The target is a molecular chaperone from Gammaproteobacteria, or possibly one domain of it. Its site is an exposed strand edge beside a hydrophobic stretch near the N-terminus. A 68-residue minibinder pairs its second strand with that edge and rests its first helix alongside.

Target sequence: MHSSCLKKLIASIILISNVTYSSFTLATVTMVGNRIIYPADAKERMLQFSNPDNIPYMVQVWTDINTPNSKPESADGPFIATPQLFKIESDQGQVVRLMFNNKLNLPTDRESLFHFNFLQFPGVDDSQKEQNKIVLLVTSRLKIFYRPKKLSLAPEEISEKIKFKLSKNKLEVFNNSPYYATFDKVELLDTNKNVIATIKDPQMVAPFSNDRWSTQTTIKNVAIVKYSLINDFGVSINYQFSL

Starting binder: MSLEEFLKEQKASLRKEIEENKGKKNYGPRYVWESPDMIITARPKVVIGGKKRVFKNSQELLDYLESL

In silico complex, binder last:
Amino acid sequence: MHSSCLKKLIASIILISNVTYSSFTLATVTMVGNRIIYPADAKERMLQFSNPDNIPYMVQVWTDINTPNSKPESADGPFIATPQLFKIESDQGQVVRLMFNNKLNLPTDRESLFHFNFLQFPGVDDSQKEQNKIVLLVTSRLKIFYRPKKLSLAPEEISEKIKFKLSKNKLEVFNNSPYYATFDKVELLDTNKNVIATIKDPQMVAPFSNDRWSTQTTIKNVAIVKYSLINDFGVSINYQFSL
Amino acid sequence: MSLEEFLKEQKASLRKEIEENKGKKNYGPRYVWESPDMIITARPKVVIGGKKRVFKNSQELLDYLESL
């Protein structure tokens, strides 16, 4: 999904610089998976990158704790990534080894959140260095869930610890699990299962935490919260909670 | 391609792109695409006369090219 949107944007911007007709290219550099689960007892995680495009790309990776729009020079994540800067030729791949550097004293009863970033840009040969051109610098930012061993429940059971409470024009969500709960959709239904309201942009809820989401208006006759959580594999799984 | 021809083509294409994408959900001032799991941000980089400049979005780039 995100790779398709990125491909369309890149094709529309990059292809303008040539005098000849440009063909649509299929893809830029991608990483396997949209989220990283790092078990606390793992020595490393291997991150697979691939370049299905017909030109080479340079890639730079870094981690941060929680700095939106972070840059490599301000990277503060507690991980070592090897290699940090690399070139991927057309139709080739690269493995990046991600290792927790053990410099933070993290809770052992819940997940901790960090971020992985990679910047990609096209390679150019020496004959093109002086040419007038416009290129696209693309940064992808993913979540790293640092997961201690022996948490109080399995990750598939997060929904058993999600509770809701409706009051006036707000929906309260309680995450009583040791995991980050990532919501995709949240809908409020009546007893006939008609959708009465949809929560706009439901935010991820930290372990053992709660949040409040606006329903925009005071609503009545809500019986069910239908919601979805994104699992370890990036799949949205539907659940419901009776109010 | 001459600098003049390059600029003319890029401005025309940028104006078209900006107009065609006006108001679309996932087209923002920084080419930001967001999902619960991933944020993708794209920034245009211009090389003219060997000089490199990076912009936040297509509108900033167009404004710069029009100032030349």

Every structure, gain, loss and tie here is computed, not measured. Each step alters the best design so far, the parent, and changes carry forward only when the variant takes its place.

## Step 1: D37F

Does D37F carry any predicted binding penalty? Yes, a large one. In a binder loop, Asp37 forms a salt bridge with target Arg35 and lies against Asn34 and Ile230. The variant cannot be placed reliably, so its contacts are unknown, but losing the charge pair is a plausible cause.

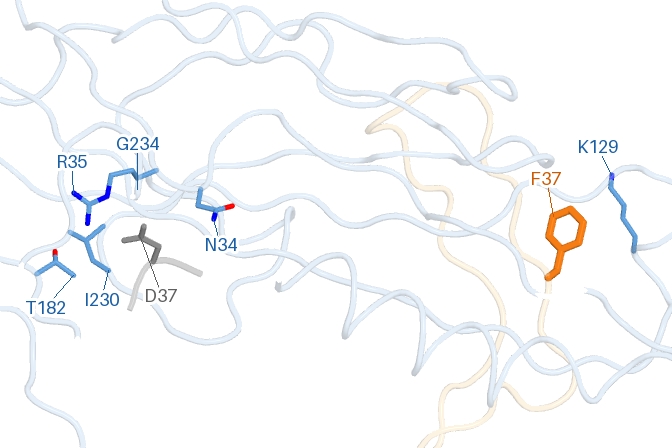
D37F overlaid on the parent's pose, with the old side chain gray, the new one orange and target residues, including Asn34, Arg35 and Ile230, blue. The close-ups each come from a single predicted structure, whose polar contacts are dashed; the text counts only contacts that most of the models share.

## Step 2: F6L/I40Y

Would F6L/I40Y be preferred over the parent? No, the parent is predicted to bind far better. First-helix Phe6 covers target Asn132, Lys133 and Ile134, whereas leucine meets Ile16 instead. On the pairing strand, Tyr40 trades target Leu6 for Ser140. Both hydrophobic contacts are displaced, and either could be responsible.

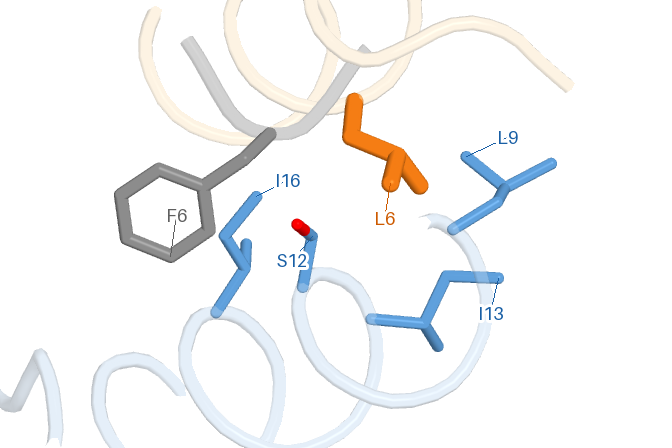
F6L near target Leu9, Ser12, Ile13 and Ile16, with the parent overlaid on the new pose.

## Step 3: A42T/R43Y

Is any binding benefit expected from A42T/R43Y? None; the pair is a liability. These strand positions keep their contact with target Leu136 and backbone hydrogen bond to Leu137. Binder Phe6 loses target Ile134, which may contribute, though neither change is isolated.

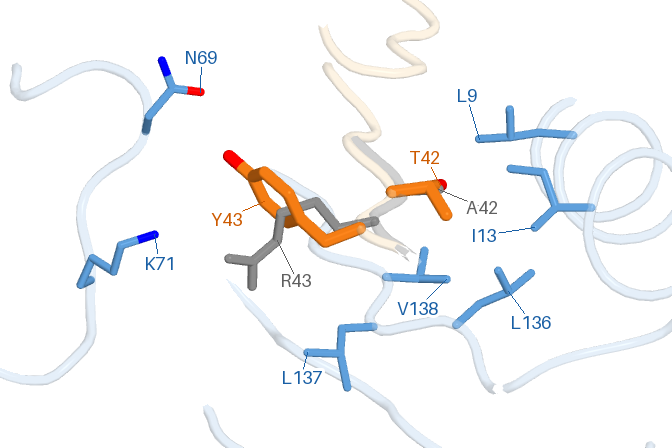
A42T/R43Y near target Lys71, Leu136 and Leu137.

## Step 4: M1L

Is there a modelled penalty from M1L? None, and no bonus either. Terminal Met1 touches target Val19, while leucine finds no lasting partner. Binder Met38, Ile40 and Ala42 also lose contacts, so some packing appears dispensable.

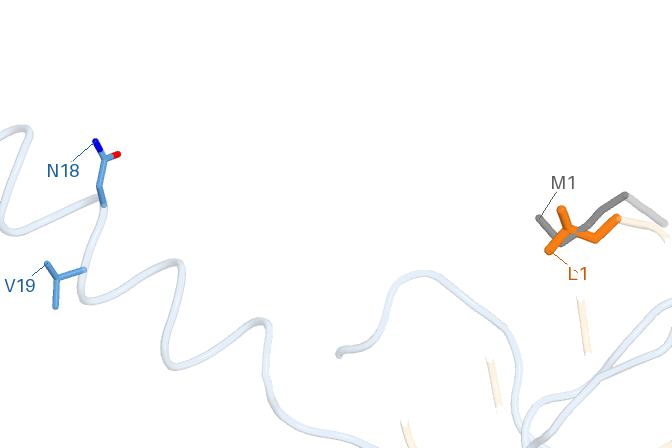
M1L beside target Asn18 and Val19.

## Step 5: E34Q/I48E

Would E34Q/I48E engage the target better? No, its predicted binding is far worse. First-strand Glu34 has no stable target partner, and Ile48, on the pairing strand, only grazes target Asn132. With no dependable pose for the variant, contacts cannot explain the drop.

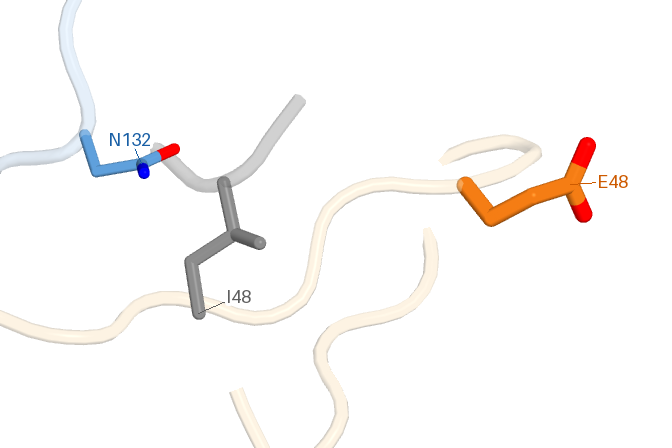
I48E near target Asn132, overlaid on the parent's pose.

## Step 6: L3F

Does L3F bring any predicted benefit? No, it does harm. Leu3 in the first helix brushes target Asn132, and phenylalanine presses against it. A greasy ring may gain little from a polar amide, but the contacts leave the loss unexplained.

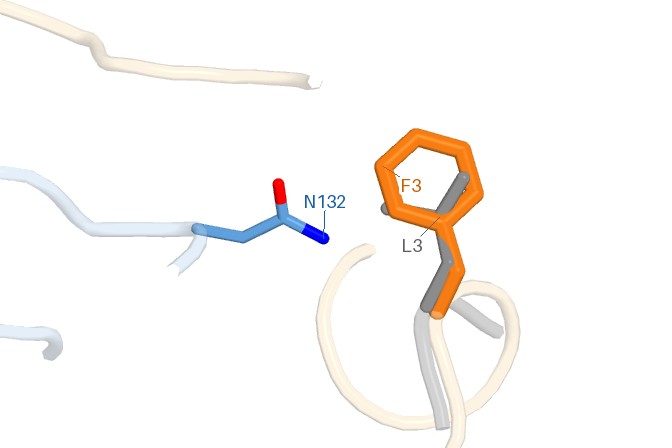
L3F beside target Asn132.

## Step 7: F6W

Does F6W cost any predicted binding? No, it brings a bonus, and the variant becomes the parent. Tryptophan meets the same target residues as phenylalanine: Asn132, Lys133 and Ile134. Its broader ring probably covers them more fully, even as binder Ala42 loses target Leu136.

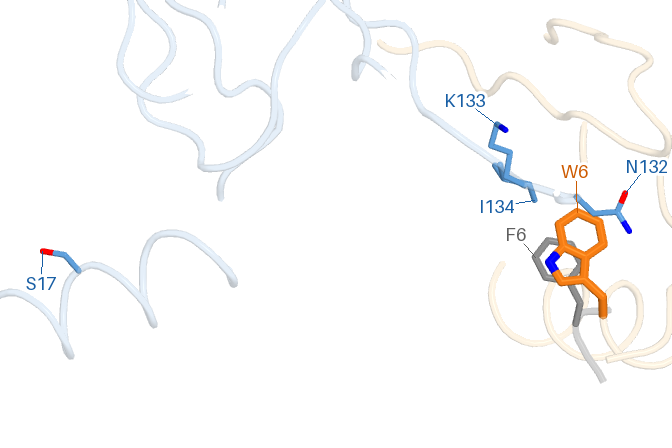
F6W against target Asn132, Lys133 and Ile134.

## Step 8: P36A/K45E

Would P36A/K45E be preferred for binding? No; the prediction favors neither design, although the pose moves. In the loop, Ala36 keeps the backbone hydrogen bond to target Lys143 but loses proline's packing on Asp184 and Ile230. On the strand, Glu45 retains lysine's contacts with target Val135 and Leu137, suggesting that positive charge is unnecessary there.

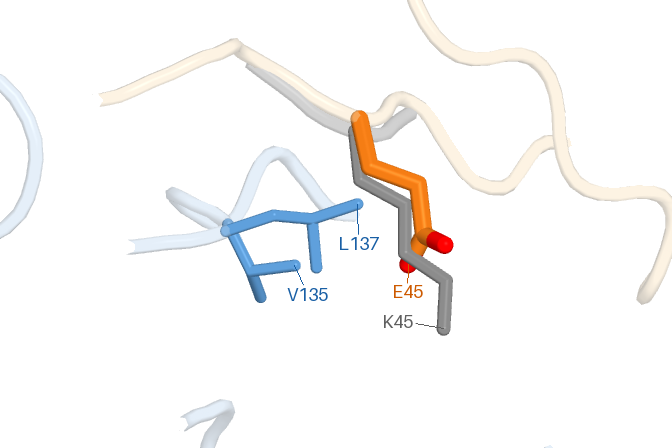
K45E by target Val135 and Leu137, with the parent overlaid on the new pose.

## Step 9: Y27A/I48F

Is any benefit predicted from Y27A/I48F? None; it is a severe liability. Loop position 27 has no lasting target contact either way, and Phe48 skims target Asn132 as isoleucine does. Binder Val46 loses target Ile134, while Pro29, Arg30 and Trp33 gain contacts. The damage might lie in the binder's own fold.

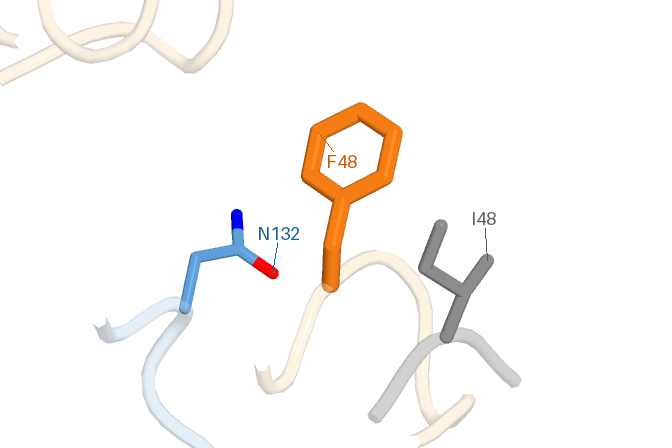
I48F beside target Asn132.

## Step 10: K25A/T41S

Any computed penalty from K25A/T41S? None, nor any gain. Alanine removes a glancing contact between loop residue Lys25 and target Asp201. Ser41 preserves the strand's hydrogen bonding to target Thr139, which runs through the backbone and needs no threonine methyl.

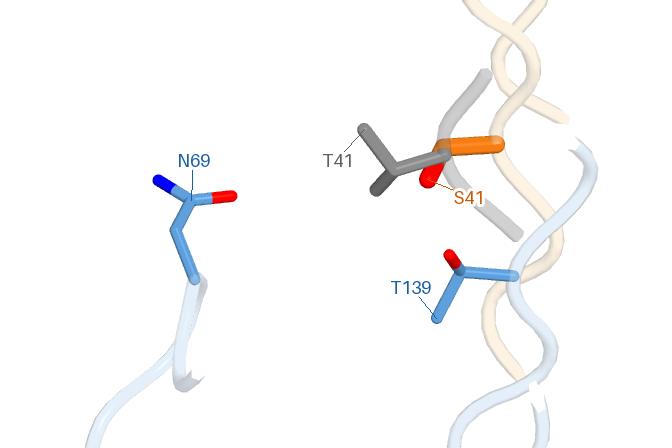
T41S near target Asn69 and Thr139.

## Step 11: S13A/K45M

Would S13A/K45M be preferred over the parent? Yes, it is predicted to bind better and takes over as parent. Helical Ser13 has no steady partner, but alanine settles against target Ile16. Met45 keeps the backbone pairing and lies across target Val135 and Leu137 without lysine's charge. Both suit nonpolar surfaces, so neither can claim sole credit.

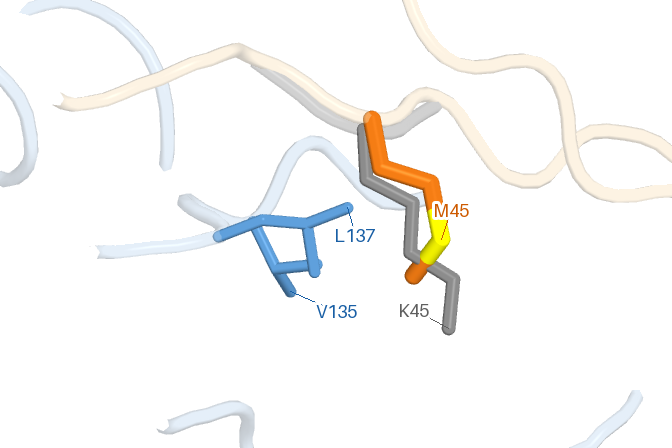
K45M by target Val135 and Leu137, with the parent overlaid on the new pose.

## Step 12: K56E

Does K56E offer a modelled benefit? No benefit, no harm. This loop position makes no sustained target contact with either charge, which probably explains the tolerance.

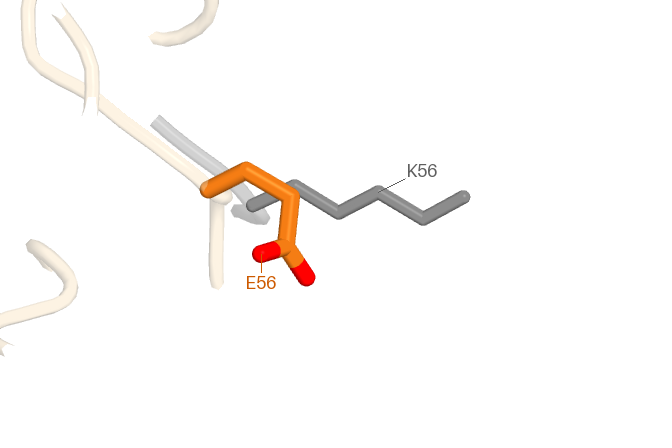
K56E, with no target residue near enough to draw.

## Step 13: Q10M

Is a binding penalty expected from Q10M? No, and no reward either. Glutamine and methionine both reach from the first helix to target Ile134, perhaps because their lengths are similar. Binder Glu17 loses target Ile16 without evident net cost.

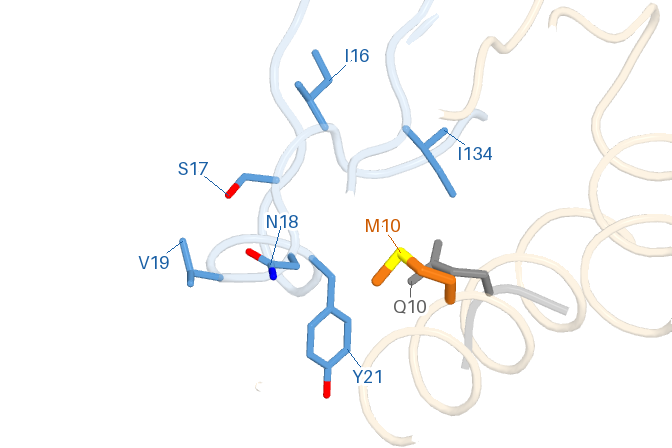
Q10M near target Ile16 and Ile134.

## Step 14: T41D/A42I

Would T41D/A42I engage the target better? No, the two designs are predicted to bind alike. Asp41 keeps the backbone pairing with target Thr139, and Ile42 extends alanine's contact with target Leu136 to Ile13 and Val138. Binder Arg30 loses its hydrogen bond to target Asn69, possibly offsetting the added packing.

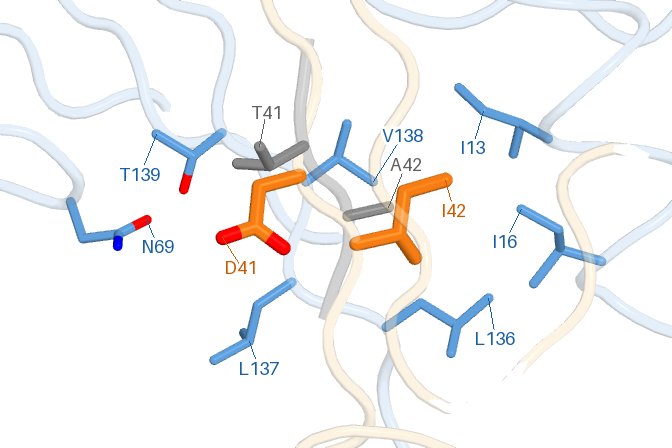
T41D/A42I among target Ile13, Leu136, Val138 and Thr139.

## Step 15: L3M/I48Q

Any predicted benefit from L3M/I48Q? None; it does substantial harm. Met3 sits more firmly on target Asn132 than leucine, while Gln48 still only grazes it, which hardly explains the result. Glutamate, phenylalanine and glutamine at binder position 48 all accompany large losses. Isoleucine may therefore support the strand, though it is never changed alone.

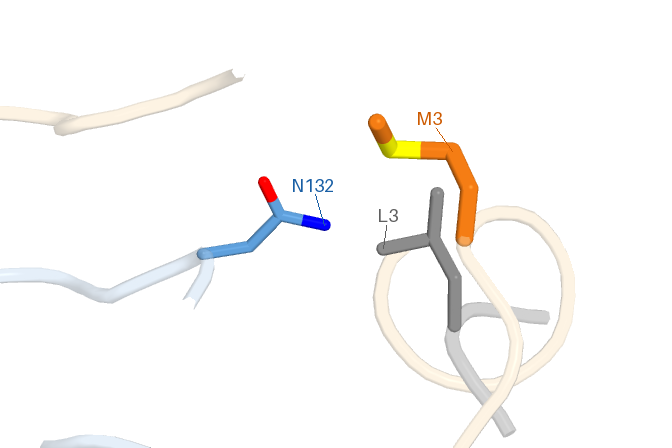
L3M beside target Asn132.

## Step 16: Y31Q/I39E

Does Y31Q/I39E incur a predicted penalty? No, it improves on the parent and replaces it. First-strand Gln31 keeps tyrosine's contact with target Ile13. Glu39 retains the backbone pairing with target Arg141 and now also rests against that residue. Opposite charges may help, although no salt bridge appears and Gln31 could contribute. The gain comes despite binder Arg43 approaching like-charged target Lys71.

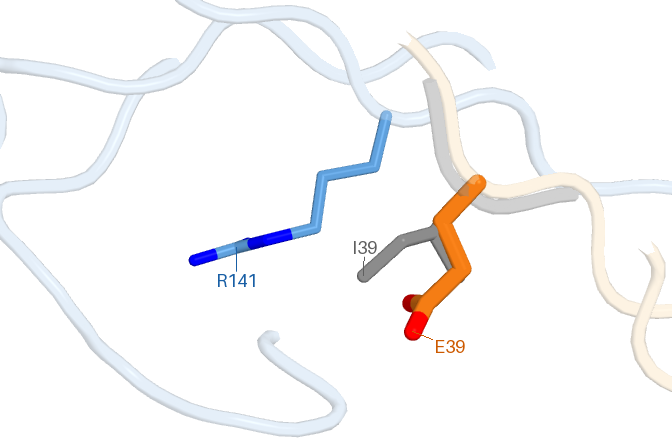
I39E beside target Arg141.

## Step 17: W6Y/D37L

Would W6Y/D37L be preferred for binding? No, the parent is predicted to bind better. Tyr6 replaces tryptophan's packing on target Ile134 with a hydrogen bond to its backbone. Leu37 adds target His2 and Gly234 but forfeits the salt bridge to Arg35, and the pose moves. Either change could hurt, though the loss echoes D37F.

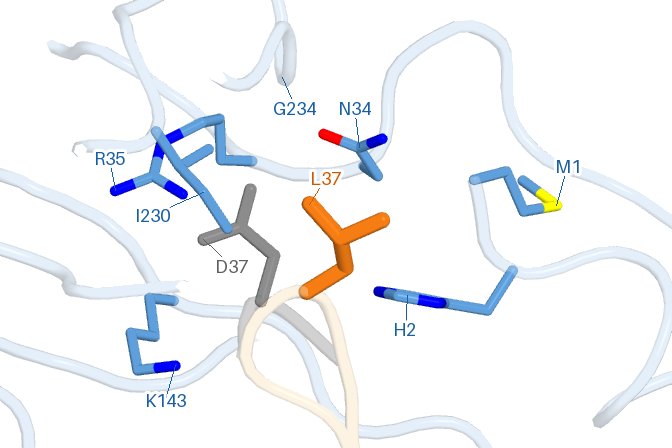
D37L near target His2, Asn34, Arg35, Ile230 and Gly234.

## The resulting design

The best design carries F6W/S13A/Y31Q/I39E/K45M. It is predicted to bind far better than the start, with a confidently modelled interface.

Final binder: MSLEEWLKEQKAALRKEIEENKGKKNYGPRQVWESPDMEITARPMVVIGGKKRVFKNSQELLDYLESL

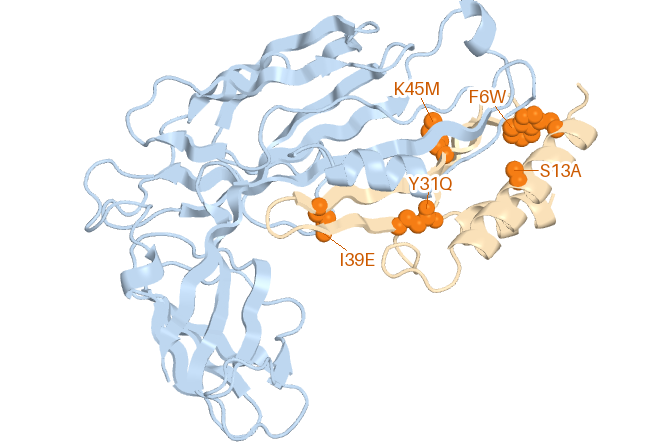
The final complex, with the target pale blue, the binder pale orange and side chains that differ from the start as orange spheres.

## What the target wants

The predictions favor a binder strand whose positions 39, 41, 43, 45 and 47 pair backbones with target Arg141, Thr139, Leu137, Val135 and Lys133. Position 41 tolerates several small polar side chains. On the helix, they favor tryptophan at binder position 6, over target Asn132 to Ile134, the only gain traced to a single change.

They also favor nonpolar Ala13 and Met45 facing target Ile16 and Val135/Leu137, and acidic Asp37 and Glu39 beside target Arg35 and Arg141. Support for Ala13, Met45, Glu39 and its companion Gln31 comes from paired changes.

The predictions argue against hydrophobic replacements for binder Asp37 and against phenylalanine at position 3. Less directly, they discourage replacing binder Ile40, Ile48 or Trp6, or combining Thr42 with Tyr43. Extra contacts alone do not reliably improve predicted binding.